Researcher: The target is a DUF86 domain-containing protein from a Deltaproteobacteria bacterium: MLIIREDQMEVLGNYMLNKFENALVTHLNLYFPEKCEAMGESGVREMIRHGIAQAKSYGIVIEYQVSRYINLMFMLGKDFDTDSALPWASEILLNSSFEGTFAKIETLCRAADTHSK

The starting antibody Fv is: VH: DVQLQESGPSLVKPSQTLSLTCSVTGDSISKGQWSWIRKFPGNRLEYMGFVLFNGKTNYNPSLKSRISITRDTSKNQYYLDLNSVTTEDTATYYCANIVRNYWGQGTLVTVSA VL: DIVLTQSPATLSVTPGNSVSLSCRASQSVDLILHWYQQKSHESPRLLIKYASQRVSGIPSRFSGSGSGTDFTLSINSVETEDFGMYFCQQGFGSPYTFGGGTKLEIK

Backbone model:
Amino acid sequence: MLIIREDQMEVLGNYMLNKFENALVTHLNLYFPEKCEAMGESGVREMIRHGIAQAKSYGIVIEYQVSRYINLMFMLGKDFDTDSALPWASEILLNSSFEGTFAKIETLCRAADTHSK
Amino acid sequence: DVQLQESGPSLVKPSQTLSLTCSVTGDSISKGQWSWIRKFPGNRLEYMGFVLFNGKTNYNPSLKSRISITRDTSKNQYYLDLNSVTTEDTATYYCANIVRNYWGQGTLVTVSA
Amino acid sequence: DIVLTQSPATLSVTPGNSVSLSCRASQSVDLILHWYQQKSHESPRLLIKYASQRVSGIPSRFSGSGSGTDFTLSINSVETEDFGMYFCQQGFGSPYTFGGGTKLEIK
């Protein structure tokens, strides 16, 4: 197991971020093939980069949690976080009282499941 | 400490526009979700709508063409405009950030001739 | 609109006894249901968020439970300061809605 200093984290982060984006393209094409075909690979990558930036603005930076956020973008729309028809999204994402981002993402995904039913 | 304070007229005539200001101190309205809520006589609460950090709004459909919520980030204020009021709009009006649990003290607005 | 039906409308209780307040939603709101207390001439005070999460500074005698459509606010050993109005509020559907309230009063 590697021991990583702070100054090495940025370099590894950029490398891991590129690998994360590539893995997400594969994942999204598997689970949302029609949407990915419609927007093309460059469109999918733009969606991923948008999702990474937006998730970060809410404090969501762990790769698994970011991937769940991006799945919601593909399920509900690019700007689901501020969609007036989905007021629960902004309420949950803007709430600072969650014990951590894990609980926030779990709550968000549960609300999305309830909405889809 | 965050404080929200409503200001505006306490009496408005029917058919006019009700305009209120919420002044926010201790936090920036460039972040979060900023709401207007009213309480009618008889203790019924109605959520009127909100404006988000990016300027997007969500309005109660029952008010749709009459309501406007706007903001001025340089003054750290956000506003309620309710057009074409009737006596049915008599209520105590609160500004609030319900996500962060910030509430103004409320201001009673009476609509009468 | 998602209708929140609170019952009973009025609840009379002797201090020291325990009570439960009901909130029923017309459709599922998942866990996105909040409880407020409002006393005369005061702004609403948030007690419970997300059905069961007590807000910091709220006495432990307050607790919440439920999910989906059925929710309960419980007050164990009611104190004189607890009398007032109680509202539930859902944050799942547009628009946000409040229940009609339960008045808690001294018996």

Where do they meet?

Modeller: Around the target's helix from Pro87 to Leu94, its flanking loops and the helix bearing Arg110. Numbering is sequential along each chain, with antibody residues marked heavy or light. All structures and binding effects here are computed, and none is measured.

Researcher: Does light F92V/Y96I, in CDR-L3, retain less affinity than the starting design?

Modeller: Yes, far less is predicted. Light Phe92 originally rests against the target's Trp88, while light Tyr96 hydrogen-bonds to Glu91 and the Pro87 backbone. The variant has no reliable pose, so removing either ring could be responsible.

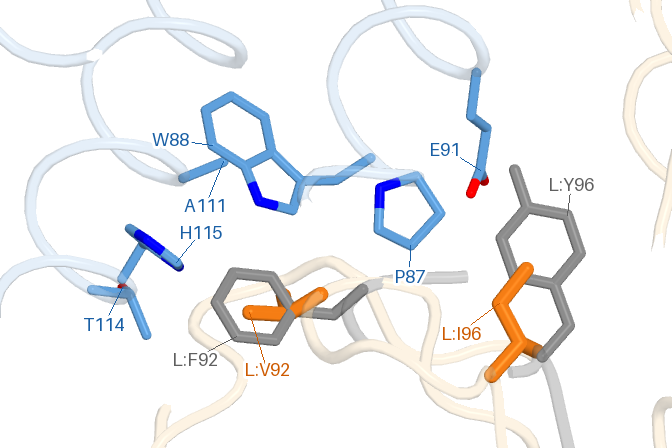
Light F92V/Y96I near target Pro87, Trp88 and Glu91, with old side chains gray, new ones orange and target residues blue. Dashes in these pictures mark polar contacts in a single prediction; only those that persist from model to model count as bonds in the text.

Researcher: Does heavy G32N with light D30K, in CDR-H1 and CDR-L1, improve binding?

Modeller: Yes, by prediction, and both enter the baseline. Heavy Asn32 hydrogen-bonds to the backbone of target Leu94, which glycine only grazes. Light Lys30 trades aspartate's salt bridge with Arg110 for hydrogen bonds to the Asp113 and Ser116 backbones. Either new attachment may explain the gain.

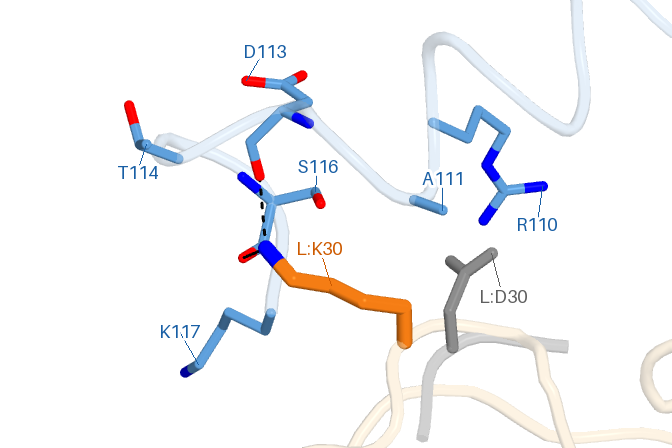
Light D30K near target Arg110, Asp113 and Ser116.

Researcher: Would heavy F53A/R100Q, in CDR-H2 and CDR-H3, be a stronger or weaker candidate?

Modeller: Much weaker, the predictions suggest. Alanine loses heavy Phe53's packing against the target's Thr82 and Leu94, and heavy Gln100 bonds to the Leu94 backbone instead of Ser96. Heavy Asn32 and Lys56 also lose their backbone bonds, so several supports go together.

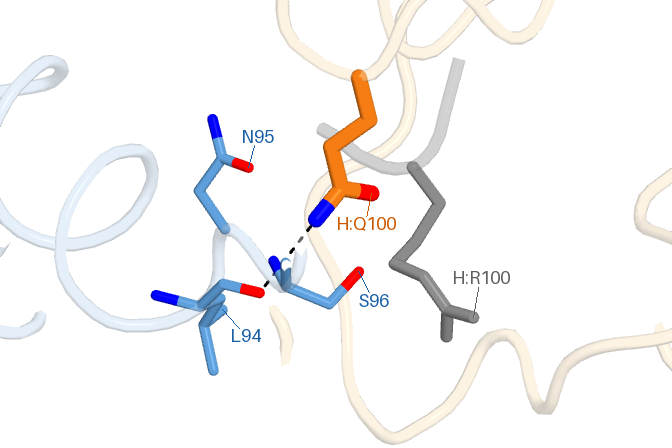
Heavy R100Q near target Leu94, Asn95 and Ser96.

Researcher: What's the likely effect of heavy K56R in CDR-H2 with light I32F in CDR-L1?

Modeller: A large predicted loss in binding. In the baseline, heavy Lys56 holds target Thr82, and light Ile32 fits against Trp88 and Ala111. The larger replacements might crowd these spots, but no trustworthy pose emerges to check that.

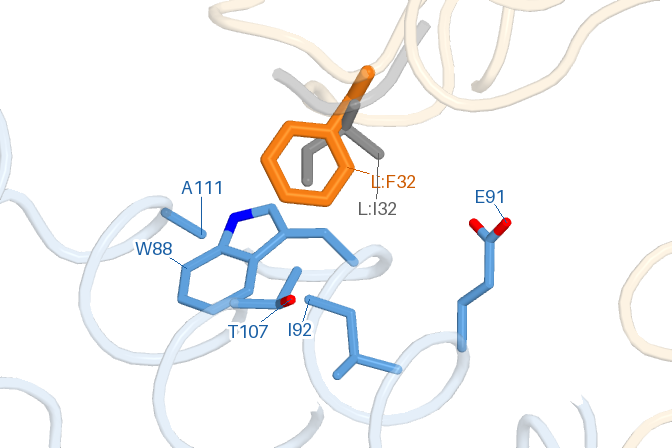
Light I32F near target Trp88, Ile92 and Ala111.

Researcher: Does light K30D/Y96K retain less affinity than the baseline?

Modeller: Yes, less is expected. Light Asp30 regains its salt bridge with target Arg110 in place of lysine's backbone bonds. Light Lys96 pairs with Glu91 but gives up tyrosine's contact with Pro87. The new charge pairs apparently fail to repay those losses.

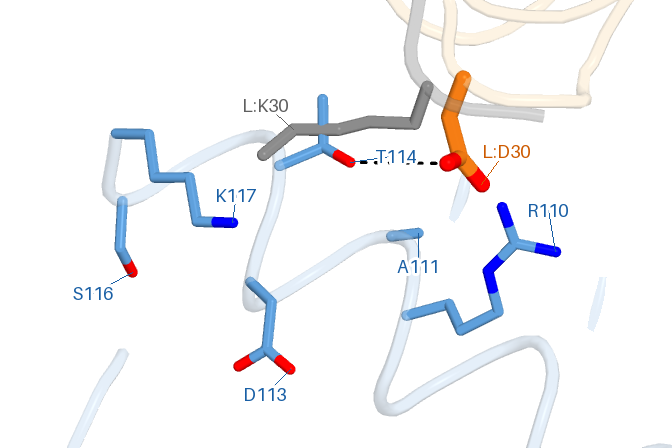
Light K30D near target Arg110, Asp113 and Thr114.

Researcher: Does heavy V99T, in CDR-H3, improve binding?

Modeller: No, it's modelled as roughly neutral, so valine stays. Threonine has a similar branched shape, which probably preserves the packing against target Glu91, Leu94 and Asn95. A backbone bond to Ser96 appears, while light Lys30 and Tyr96 each lose a hydrogen bond.

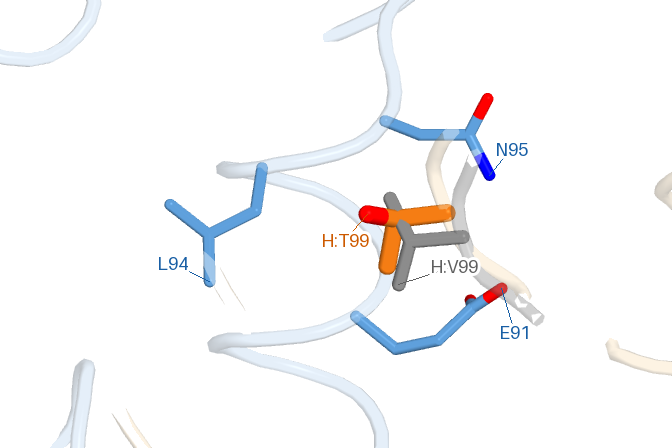
Heavy V99T near target Glu91, Leu94 and Asn95.

Researcher: Would heavy V99K with light G91L, in CDR-L3, be stronger or weaker?

Modeller: Weaker, it seems from the model. Heavy Lys99 forms a salt bridge with target Glu91 but leaves Asn95. Light Leu91 presses against Glu91 and loses glycine's backbone bond to Trp88. Added bulk around Glu91 may be the trouble.

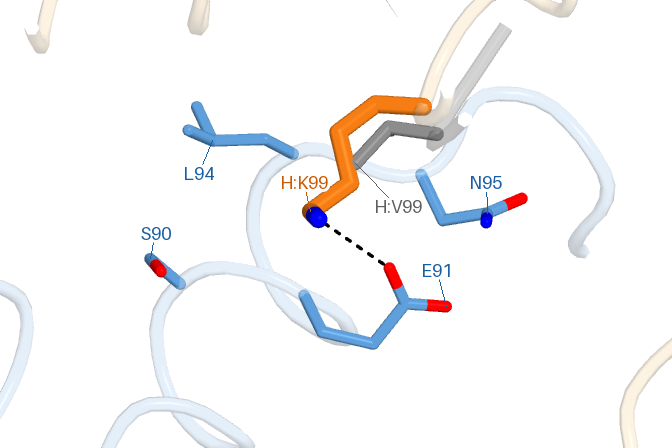
Heavy V99K near target Glu91, Leu94 and Asn95.

Researcher: What's the likely effect of heavy F53Y with light Y96I?

Modeller: A predicted gain, and both join the baseline. Heavy Tyr53 keeps a ring against target Leu94, and its added hydroxyl reaches Tyr58. Light Ile96 drops tyrosine's hydrogen bonds yet still contacts Pro87, so nonpolar packing may suffice there. This casts suspicion on light F92V in the first round, though the backgrounds differ.

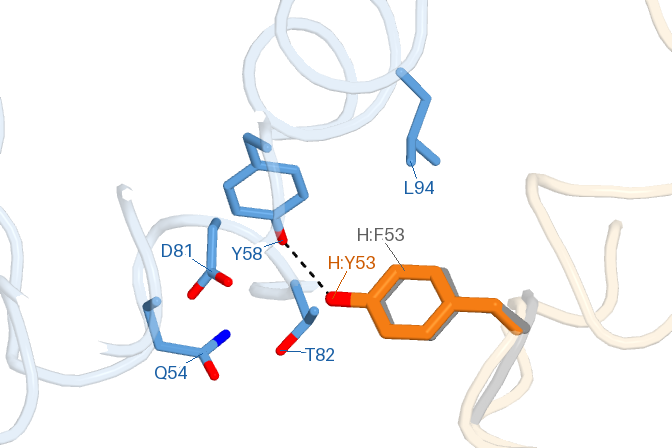
Heavy F53Y near target Tyr58, Thr82 and Leu94.

Researcher: Does heavy V99Y with light K30G retain less affinity?

Modeller: Yes, the computed affinity is far lower. Heavy Tyr99 hydrogen-bonds to target Glu91 but abandons Leu94 and Asn95, perhaps because its ring is too large. Light Gly30, lacking a side chain, loses the bonds to Asp113 and Ser116 and merely brushes Thr114.

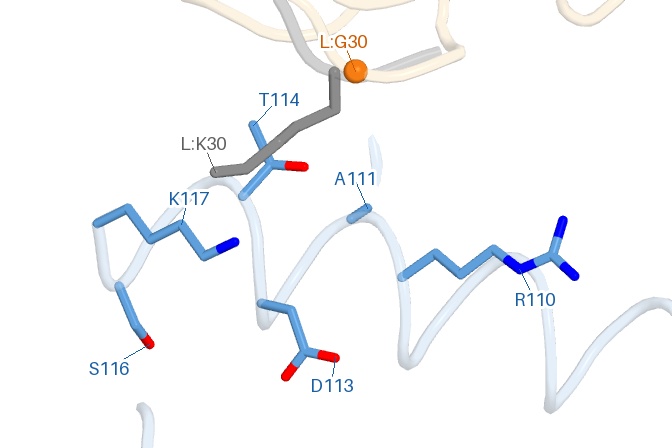
Light K30G near target Asp113, Thr114 and Ser116.

Researcher: Does light I32S/Y50I, in CDR-L1 and CDR-L2, improve binding?

Modeller: No, predicted binding is much worse. Light Tyr50 normally lies against target Ile92, Phe98 and Thr107 and bonds to Asn95, while light Ile32 covers Trp88 and Ala111. Shrinking both plausibly strips away hydrophobic contact, although the pose is too uncertain to show it.

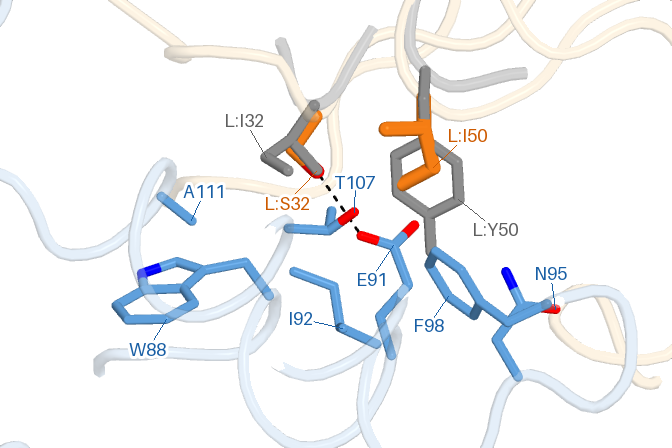
Light I32S/Y50I near target Trp88, Ile92 and Phe98.

Researcher: Would light Y50S with light S94A, in CDR-L3, be stronger or weaker?

Modeller: It is predicted to be far weaker. Light Ser50 makes no lasting contact, presumably being too short to replace the ring. Light Ala94 touches target Ala85, but loses serine's bond to the Ser84 backbone and its packing on Pro87.

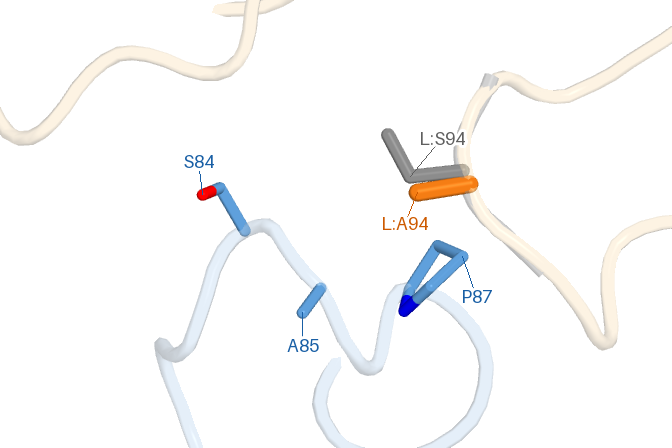
Light S94A near target Ser84, Ala85 and Pro87.

Researcher: What's the likely effect of heavy R100E?

Modeller: Likely a gain in modelled binding, and it becomes the baseline. Arginine hydrogen-bonds to the side chain of target Ser96, whereas glutamate engages both side chain and backbone and packs against the residue. A shorter hydrogen-bond acceptor seems to suit this loop, even though light Tyr50 loses its bond to Asn95.

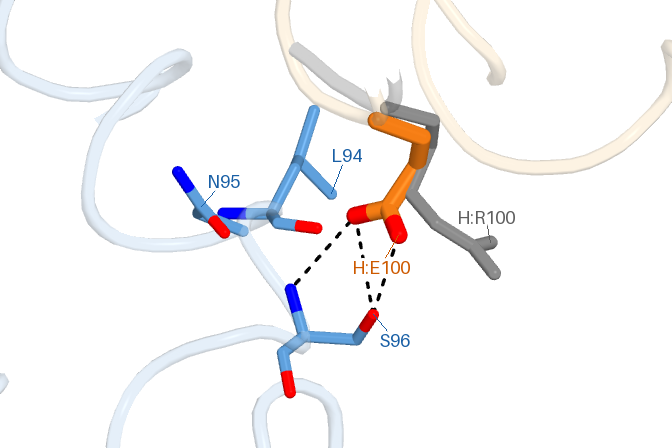
Heavy R100E near target Asn95 and Ser96.

Researcher: Does heavy N54G/N58T, in CDR-H2, retain less affinity?

Modeller: No, about the same is predicted, and the baseline stands. Heavy Asn54 only skims target Thr82, so glycine probably sacrifices little. Heavy Thr58 stays against Ser84 without asparagine's backbone bond, suggesting that bond is dispensable.

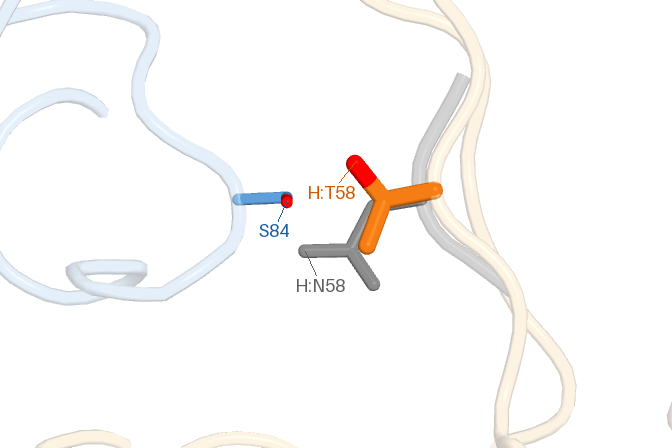
Heavy N58T near target Ser84.

Researcher: Does heavy N58D with light Y50W improve binding?

Modeller: No, the model expects worse binding. Heavy Asp58 also touches target Ser84 without the bond, but brings negative charge near Asp83. Light Trp50 keeps Ile92 and Phe98 while exchanging Thr107 for Glu91. The charge or the larger ring could be responsible.

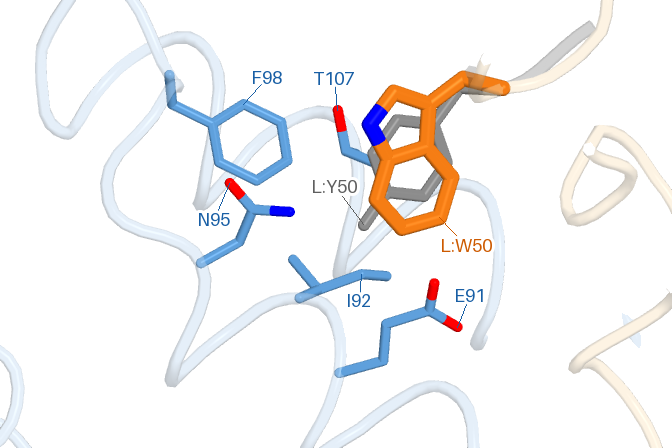
Light Y50W near target Glu91, Ile92, Phe98 and Thr107.

Researcher: Would heavy K56S with light Y50F be stronger or weaker?

Modeller: Neither; it seems equivalent in the predictions, so the baseline holds. Light Phe50 keeps tyrosine's packing on target Ile92, Phe98 and Thr107 and adds Glu91, suggesting that the ring matters more than the hydroxyl. Heavy Ser56 lets go of Thr82 with no evident net cost.

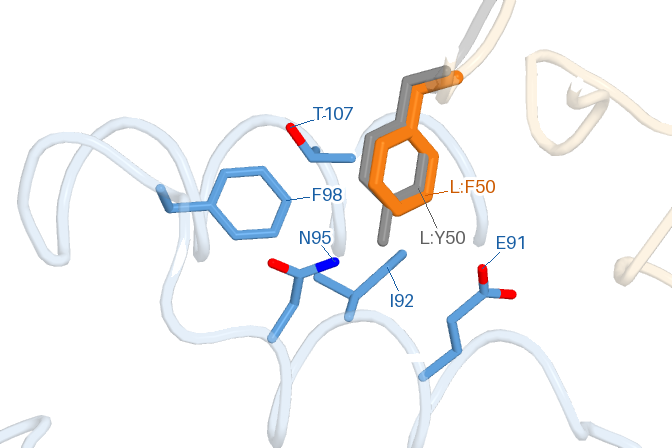
Light Y50F near target Ile92, Phe98 and Thr107.

Researcher: Which design comes out best overall?

Modeller: The one with heavy G32N/F53Y/R100E and light D30K/Y96I. It has a confidently modelled interface and is predicted to bind far better than the start: VH: DVQLQESGPSLVKPSQTLSLTCSVTGDSISKNQWSWIRKFPGNRLEYMGFVLYNGKTNYNPSLKSRISITRDTSKNQYYLDLNSVTTEDTATYYCANIVENYWGQGTLVTVSA VL: DIVLTQSPATLSVTPGNSVSLSCRASQSVKLILHWYQQKSHESPRLLIKYASQRVSGIPSRFSGSGSGTDFTLSINSVETEDFGMYFCQQGFGSPITFGGGTKLEIK

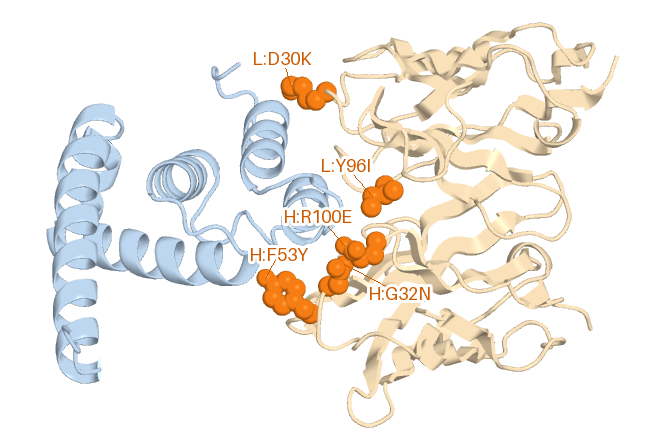
The final complex, with the target pale blue, the binder pale orange and side chains that differ from the start as orange spheres.

Researcher: What does this target want from a binder?

Modeller: The predictions favor hydrophobic packing edged with hydrogen bonds. In the light chain, that means tyrosine or phenylalanine at 50 against target Ile92 and Phe98, Phe92 and Ile32 against Trp88, and a nonpolar contact such as Ile96 on Pro87. In the heavy chain, it means tyrosine at 53 reaching target Tyr58 and a small branched residue at 99 against Glu91 and Leu94.

Among polar contacts, they favor heavy Glu100 at target Ser96, heavy Asn32 at the Leu94 backbone and light Lys30 near Asp113. Heavy 54, 56 and 58 appear to tolerate some small, neutral replacements.

They argue against shrinking the packing residues, adding bulk around target Glu91, or giving up packing for a salt bridge. Only heavy R100E shows a predicted gain in isolation, so preferences drawn from paired substitutions remain inferences.